User: The target is a PilZ domain-containing protein: MIQDTRRAPRRQPTDLVPVTDMLSEAQIGRLGNVSETGMLLLASVPLHDDALYQLRFALPERAGRATEIDVGVHLLWSEAAHAPGQAWAGFRFLTMSEPHRQRLRAWIAEEHLV

The starting binder is an antibody Fv: VH: QITLKESGPTLVKPTQTLTLTCTVSGFSKHPVEYHWIRQPPGKALEWLGVIEHDGGTNYNAAFMSRLTITKDNSKNQVVLTMNNMDPVDTATYYCARFSEIFGFFDYWGQGTLVTVSS VL: DIQMTQSPSSLSASVGDRVTITCKASQDIRNDLAWYQQKPGKAPKLLIYDARNIDTGVPDRFSGSGYGTDFTFTISSLQPEDIATYFCQQQYSLPFTFGQGTKLEIK

Computed backbone of the complex, before any changes:
Amino acid sequence: MIQDTRRAPRRQPTDLVPVTDMLSEAQIGRLGNVSETGMLLLASVPLHDDALYQLRFALPERAGRATEIDVGVHLLWSEAAHAPGQAWAGFRFLTMSEPHRQRLRAWIAEEHLV
Amino acid sequence: QITLKESGPTLVKPTQTLTLTCTVSGFSKHPVEYHWIRQPPGKALEWLGVIEHDGGTNYNAAFMSRLTITKDNSKNQVVLTMNNMDPVDTATYYCARFSEIFGFFDYWGQGTLVTVSS
Amino acid sequence: DIQMTQSPSSLSASVGDRVTITCKASQDIRNDLAWYQQKPGKAPKLLIYDARNIDTGVPDRFSGSGYGTDFTFTISSLQPEDIATYFCQQQYSLPFTFGQGTKLEIK
Repeated sequence: MIQDTRRAPRRQPTDLVPVTDMLSEAQIGRLGNVSETGMLLLASVPLHDDALYQLRFALPERAGRATEIDVGVHLLWSEAAHAPGQAWAGFRFLTMSEPHRQRLRAWIAEEHLV
Repeated sequence: QITLKESGPTLVKPTQTLTLTCTVSGFSKHPVEYHWIRQPPGKALEWLGVIEHDGGTNYNAAFMSRLTITKDNSKNQVVLTMNNMDPVDTATYYCARFSEIFGFFDYWGQGTLVTVSS
Repeated sequence: DIQMTQSPSSLSASVGDRVTITCKASQDIRNDLAWYQQKPGKAPKLLIYDARNIDTGVPDRFSGSGYGTDFTFTISSLQPEDIATYFCQQQYSLPFTFGQGTKLEIK
């Protein structure tokens, strides 16, 4: 890890962005920060360590538009959040379509315009 | 589940060496760093230095000649050593956990008062 | 080192008032700025990170904005329990640096 506090680019939405498990169709939490290679989730349900998930969330766009992102992920770790009943979960991306990857990269780069 | 607690409170005389121990309770599930930060009475917080999960360190240049941070993973302890203490070093000293993934300090110790006087 | 200049140094307001505190960085720090609440004898409590993201469990009356050098912290409707000192902190580069604080009182 670099001593410098500059980190790989990532962005967190300012509004609540629900995250859905595509297999169960259940909302499992809200989106934390996102990079090109992974995401944080503030989970509201228990998750299984080292498990694979198919997740869906909508990236907020200008003028109230949103772009849906579907992503296959690997749960790397989870840790209790300060609020009871919630946990932070760190995922790495395993599968994502190239159009979704391009949109995500652009969305992260647009943070300074918001 | 994570808690941090600084040793003390401590009274030292000018020129003596301060040693503070931060004991970490709980288990970190992701890479974290431990920082030492102090607050002189009625003044702003001052960052002193950091020890990373891999043992690398970085110190504030204003203190680096007399400051050492080490950790003992077997005891879950992070230790601050500060040589040649002076009355202006009187402050509350905090240890704090910084998550490299979250990008913020997610846990702080309660702080320990260090008084430097003859 | 990056200097953080905070204003005002103290502020007196009534319950229900909107409170605004500003923080200015001596150079571009992007959004690498946090806001803390500190009550006497207590450790700082994180309220806002990355300039505008509210920490878990923090009431939604707290908000932040800004990018680059100019940052604003707002309490939309002041509550009695909000009596504290508030300060900003940059984490763009080491050494991390802190604002001098704004002491908030209820009149």

Where do they meet?

Advisor: With each chain numbered sequentially, heavy Ile101 and Phe102 in CDR-H3 lie on a hydrophobic strand surface formed by target Leu40, Trp77 and Trp88. Nearby, target Glu79 forms a salt bridge with heavy Arg97 and hydrogen bonds with CDR-H1. The light chain reaches target Gln12, Thr14, Leu42, Trp88, Glu111 and His112. All structures and effects here are computed rather than measured, resting on a prediction model's assessment of the interface.

User: With the start as our reference, what does phenylalanine in place of heavy Lys29 do?

Advisor: This CDR-H1 lysine has a backbone hydrogen bond with target Glu79. Predicted binding is reduced, so the reference stands. The variant cannot be placed reliably on the target, which leaves the cause unclear.

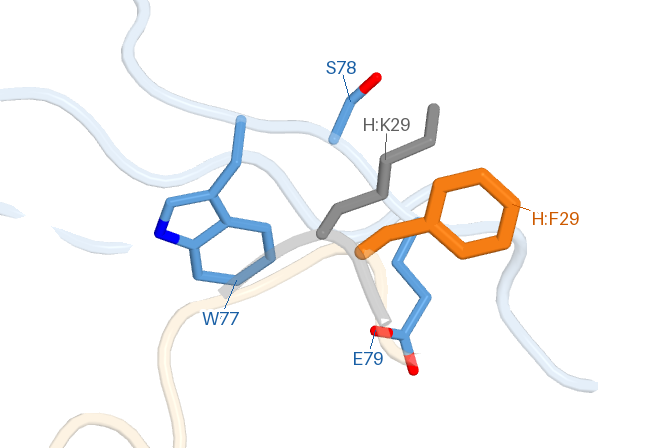
Phenylalanine (orange) in place of heavy Lys29 (gray), with target Trp77, Ser78 and Glu79 (blue). Each close-up shows one of several predicted models, with close polar atoms joined by dashes; the text goes by what most predictions agree on, which may be fewer bonds.

User: And glutamine in place of heavy Glu52?

Advisor: The glutamate, in CDR-H2, only grazes target Met1 and Ile2. Predicted binding is essentially unchanged, and glutamate stays. Glutamine finds no lasting contact, and the charge seems to matter little in this design.

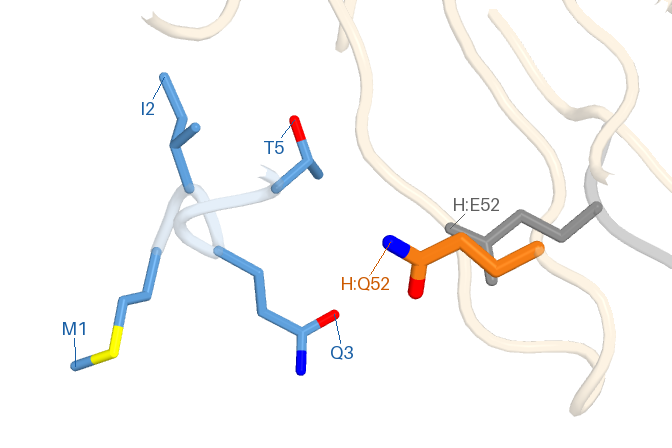
Glutamine in place of heavy Glu52, with target Met1, Ile2, Gln3 and Thr5.

User: What about arginine in place of heavy Lys29?

Advisor: Compared with lysine and its backbone bond to target Glu79, predicted affinity holds about level, so lysine remains. Arginine preserves that bond, rests against target Ser78 and Glu79, and forms a salt bridge with target Asp49. Heavy Glu33 also pairs with target Arg6. These added contacts bring no evident benefit.

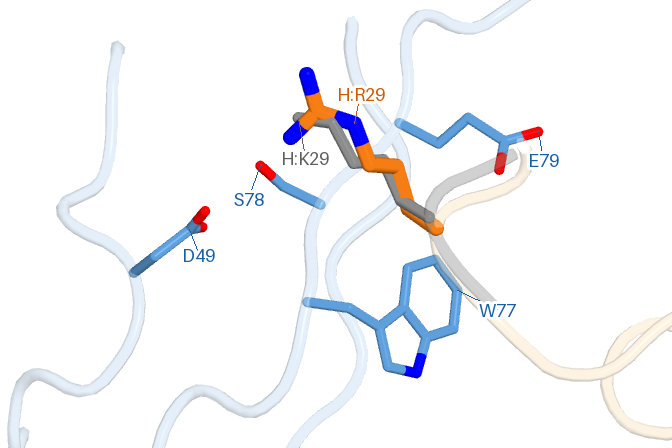
Arginine in place of heavy Lys29, with target Asp49, Ser78 and Glu79.

User: The next step puts lysine in place of heavy Asn58. How does it fare?

Advisor: This CDR-H2 asparagine just brushes target Gln3. The modelled interaction is about as strong as before, and the substitution is not kept. Lysine makes only glancing contact with target Asp4, probably too little for the opposite charges to count.

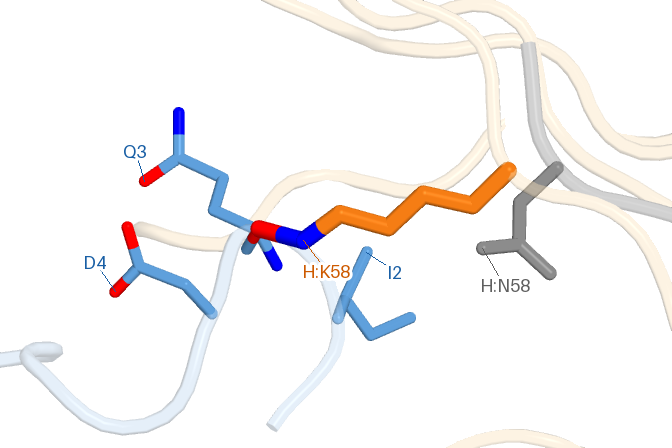
Lysine in place of heavy Asn58, with target Ile2, Gln3 and Asp4.

User: What happens with lysine in place of heavy Phe102?

Advisor: The CDR-H3 phenylalanine sits against target Leu40, Trp77 and Trp88. Predicted binding is improved, and this variant becomes the reference. Lysine still touches target Trp88 and adds a salt bridge to Glu79, although heavy Lys29 and His30 lose their bonds to that glutamate and heavy Ile101 leaves target Leu40. A slimmer side chain may fit this boundary between hydrophobic and charged surface better than a ring.

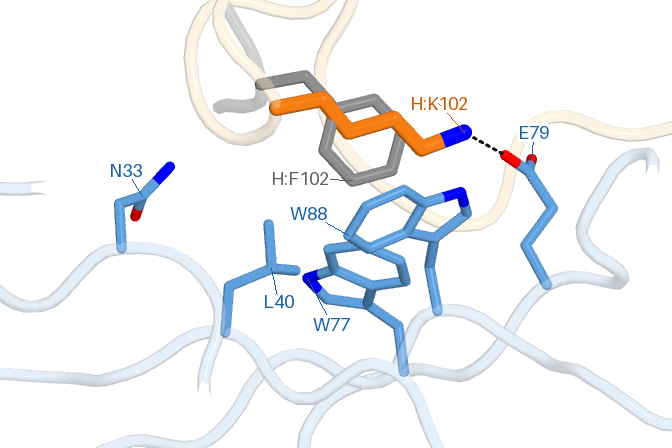
Lysine in place of heavy Phe102, with target Leu40, Trp77, Glu79 and Trp88.

User: On the light chain, what does tyrosine in place of Asn31 do?

Advisor: The asparagine, in CDR-L1, hydrogen bonds to Glu111 on a target helix. Predicted binding is about the same, so asparagine stays. Tyrosine leans on target Glu111 and Val114, and light Tyr67 also reaches Val114. The new packing may simply make up for the lost hydrogen bond.

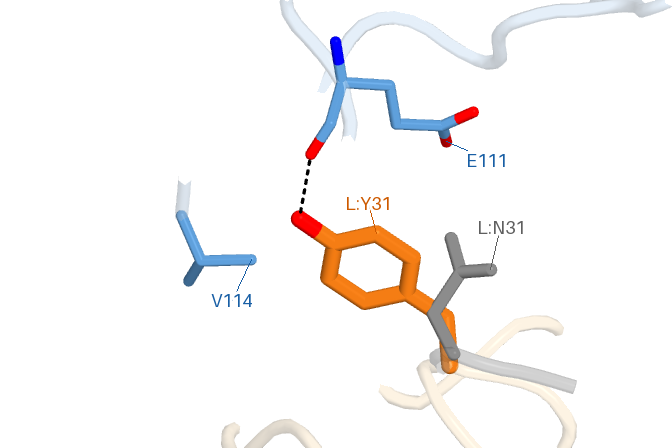
Tyrosine in place of light Asn31, with target Glu111 and Val114.

User: And leucine in place of light Tyr49?

Advisor: In the reference, this framework tyrosine only skims target Gln12 and Trp88. Predicted affinity hardly moves, and tyrosine is retained. Leucine has no consistent contact with the target, and heavy Tyr107 loses its packing against target His82. The ring at light position 49 appears to contribute little.

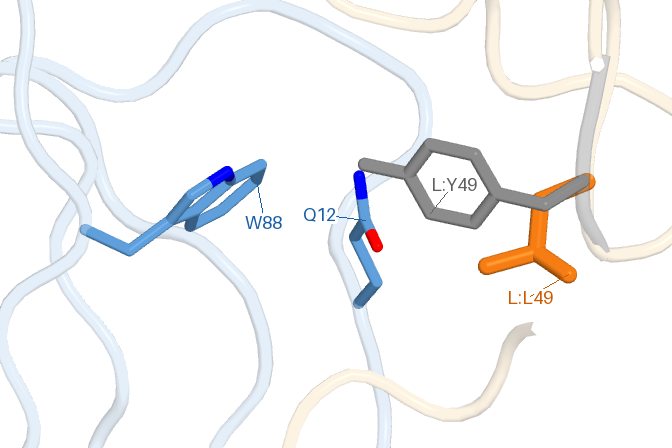
Leucine in place of light Tyr49, with target Gln12 and Trp88.

User: Back in CDR-H3, what about isoleucine in place of heavy Glu100?

Advisor: The glutamate lies against target Arg7 and forms a salt bridge with it. The substitution is predicted to strengthen binding and joins heavy Lys102 in the reference. Isoleucine keeps the packing against target Arg7 without the charge pair. One possible reason is that a partly buried carboxylate costs about as much in lost water as its salt bridge repays, or more, whereas isoleucine can cover arginine's hydrocarbon stem without that penalty.

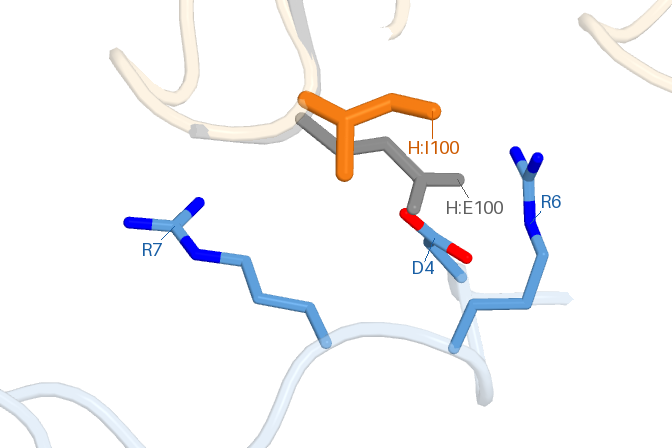
Isoleucine in place of heavy Glu100, with target Asp4, Arg6 and Arg7.

User: How does isoleucine in place of heavy Lys102 compare?

Advisor: The lysine pairs with target Glu79 and rests on Trp88. The two variants perform about equally in silico, so lysine stays. Isoleucine contacts target Leu40, Trp77 and Trp88. Heavy Lys29 regains its backbone bond to target Glu79 and packs against it and Ser78, while light Thr56 leaves target Trp88. The salt bridge thus seems replaceable by aliphatic packing and the adjustments around it.

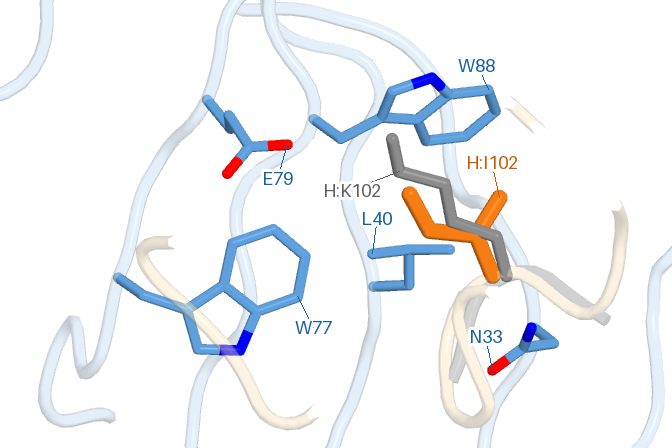
Isoleucine in place of heavy Lys102, with target Leu40, Trp77, Glu79 and Trp88.

User: What follows from arginine in place of light Asp32?

Advisor: This CDR-L1 aspartate has no stable contact with the target. Predicted affinity rises, and arginine is carried into the reference. It sits near target Arg7, a meeting of like charges that does not explain the gain. The benefit may be indirect, since light Arg30 now forms a salt bridge with target Glu111, light Tyr67 hydrogen bonds to the same glutamate, and heavy Ile101 packs against target Arg10.

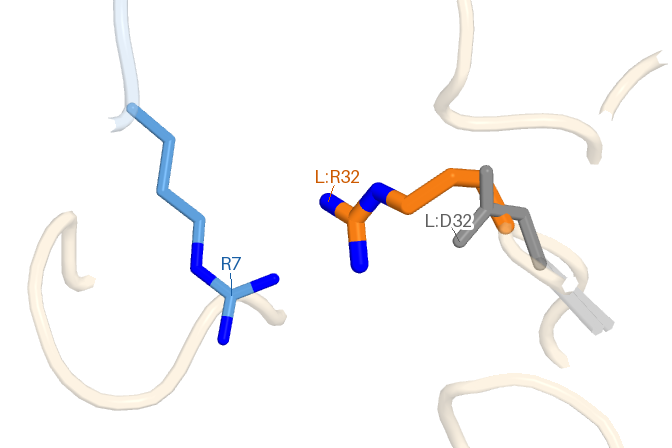
Arginine in place of light Asp32, with target Arg7.

User: And glutamate in place of light Tyr49?

Advisor: In the current reference, the tyrosine hydrogen bonds to target Gln12. Predicted binding is effectively unchanged, and tyrosine again remains. Glutamate scarcely reaches target Gln12, and heavy Ile101 loses its contact with target Arg10. With both leucine and glutamate tolerated, this framework position looks permissive.

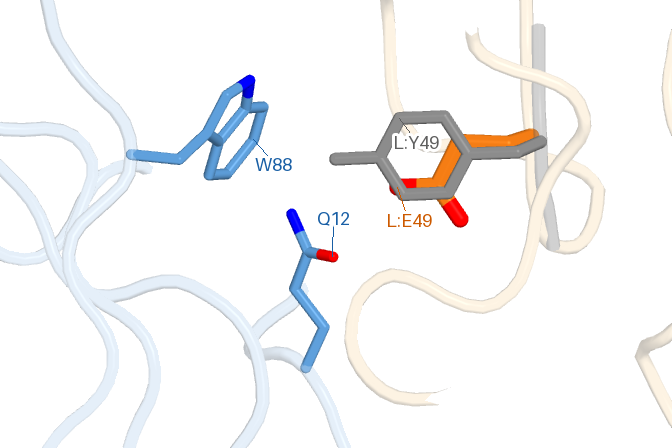
Glutamate in place of light Tyr49, with target Gln12 and Trp88.

User: What does alanine in place of heavy Lys102 do?

Advisor: Here the lysine lies against target Leu40 and Trp88 while pairing with Glu79. The modelled interaction gets weaker, so the reference keeps lysine. Alanine only grazes target Arg7, Asn33 and Leu40. Heavy Lys29 recovers its backbone bond to target Glu79, but light Tyr67 loses its bond to target Glu111. Since isoleucine matches lysine without a charge, the likely problem is that alanine is too short to offer either substantial packing or a salt bridge.

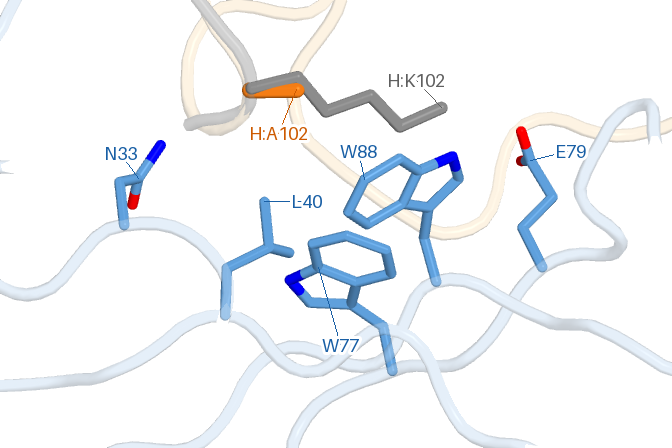
Alanine in place of heavy Lys102, with target Asn33, Leu40, Glu79 and Trp88.

User: The next step is tryptophan in place of light Phe96. What is its effect?

Advisor: The phenylalanine, in CDR-L3, has only marginal contact with target Arg6. Predicted affinity stays roughly level, and the substitution is dropped. Tryptophan merely brushes target Asp4 and Arg6, and light Arg30 loses its salt bridge to target Glu111. The larger ring seems to have little surface within reach.

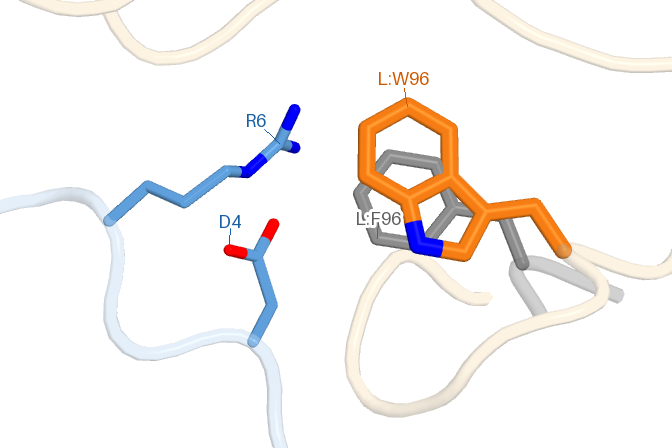
Tryptophan in place of light Phe96, with target Asp4 and Arg6.

User: What about tryptophan in place of heavy Ile101?

Advisor: This CDR-H3 isoleucine touches target Arg10, Leu40 and Trp77 and has a backbone hydrogen bond with Asn33. The variant outperforms the reference in silico and replaces it. Tryptophan keeps all those contacts and adds target Met39, Leu76, Gly90 and Phe91. Its broad ring probably fills a hydrophobic hollow on the strands that isoleucine only partly occupies, with target Gly90 leaving room because it has no side chain.

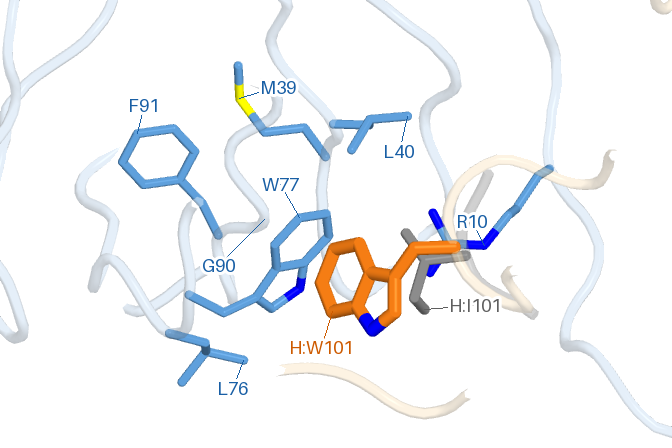
Tryptophan in place of heavy Ile101, with target Arg10, Met39, Leu40, Leu76, Trp77, Gly90 and Phe91.

User: And methionine in place of heavy Trp101?

Advisor: The tryptophan spans target Arg10, Met39, Leu40, Leu76, Trp77, Gly90 and Phe91. With methionine, predicted affinity falls, so tryptophan stays. Methionine retains just the backbone bond with target Asn33 and the packing against Trp77, while heavy Phe104 gains contact with target Trp88. Being hydrophobic is apparently not enough here, as a thin, flexible chain covers much less of this surface than a flat double ring.

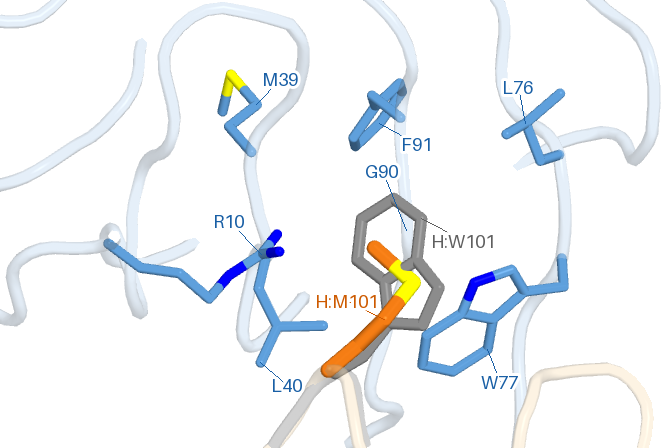
Methionine in place of heavy Trp101, with target Arg10, Met39, Leu40, Leu76, Trp77, Gly90 and Phe91.

User: How does glutamate in place of light Arg32 fare?

Advisor: The arginine sits close to the like charge of target Arg7. Predicted binding is about unchanged, and arginine is retained. Glutamate just skims target Gln3. Heavy Trp101 gains a backbone bond with target Arg7 but leaves Met39, light Gln27 meets target Met1, light Tyr49 bonds to target Gln12, and light Tyr67 stops packing against target Glu111. Because opposite charges do about equally well, the earlier gain over aspartate is unlikely to come from positive charge alone. A longer side chain may be what matters, though the contacts do not settle it.

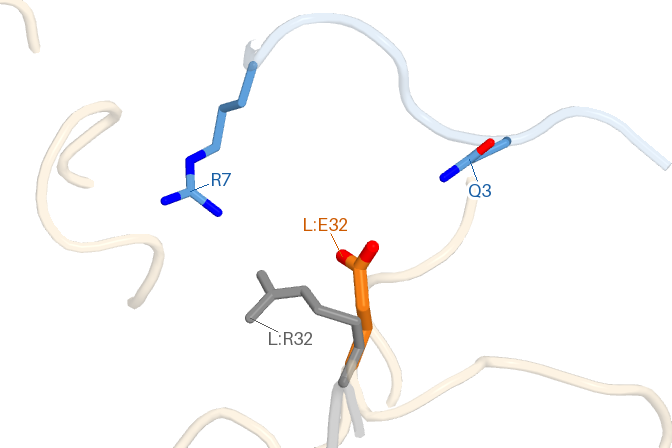
Glutamate in place of light Arg32, with target Gln3 and Arg7.

User: Which design comes out best overall?

Advisor: It carries heavy Ile100, Trp101 and Lys102 together with light Arg32: VH: QITLKESGPTLVKPTQTLTLTCTVSGFSKHPVEYHWIRQPPGKALEWLGVIEHDGGTNYNAAFMSRLTITKDNSKNQVVLTMNNMDPVDTATYYCARFSIWKGFFDYWGQGTLVTVSS VL: DIQMTQSPSSLSASVGDRVTITCKASQDIRNRLAWYQQKPGKAPKLLIYDARNIDTGVPDRFSGSGYGTDFTFTISSLQPEDIATYFCQQQYSLPFTFGQGTKLEIK

Its predicted binding is greatly improved over the start, and its interface is modelled with confidence.

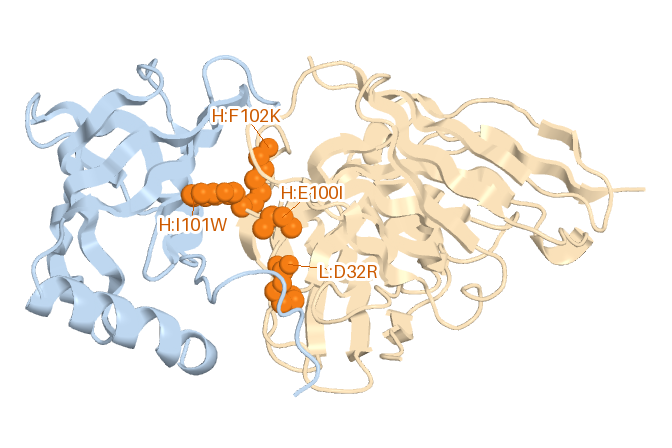
The whole final complex, with the target in pale blue, the binder in pale orange and the side chains that differ from the start as orange spheres.

User: So what does this target want from a binder?

Advisor: The predictions favor a CDR-H3 that covers the hydrophobic strands around target Leu40, Trp77 and Trp88. Heavy position 101 does best with a large aromatic side chain, tryptophan. Heavy 102 suits lysine or isoleucine, both slimmer than a ring yet able to reach target Trp88. At heavy 100, hydrophobic packing against target Arg7 is preferred to a glutamate salt bridge. Light 32 does better with arginine than aspartate, although glutamate serves about as well as arginine.

Around this core, the final model pairs heavy Arg97 with target Glu79, and heavy Glu33 and Glu52 with target Arg6. Heavy Asp106 and Tyr107 meet target His82, light Thr56 rests on target Leu42 and Trp88, and light Asn31 and Tyr67 hydrogen bond to target Glu111. Most of these positions are not varied, so their individual worth is uncertain.

The predictions argue against methionine or isoleucine at heavy 101, alanine or phenylalanine at heavy 102, and phenylalanine at heavy 29. The substitutions tried at heavy 52 and 58 and at light 31, 49 and 96 make little difference, and an extra salt bridge does not by itself promise higher predicted affinity.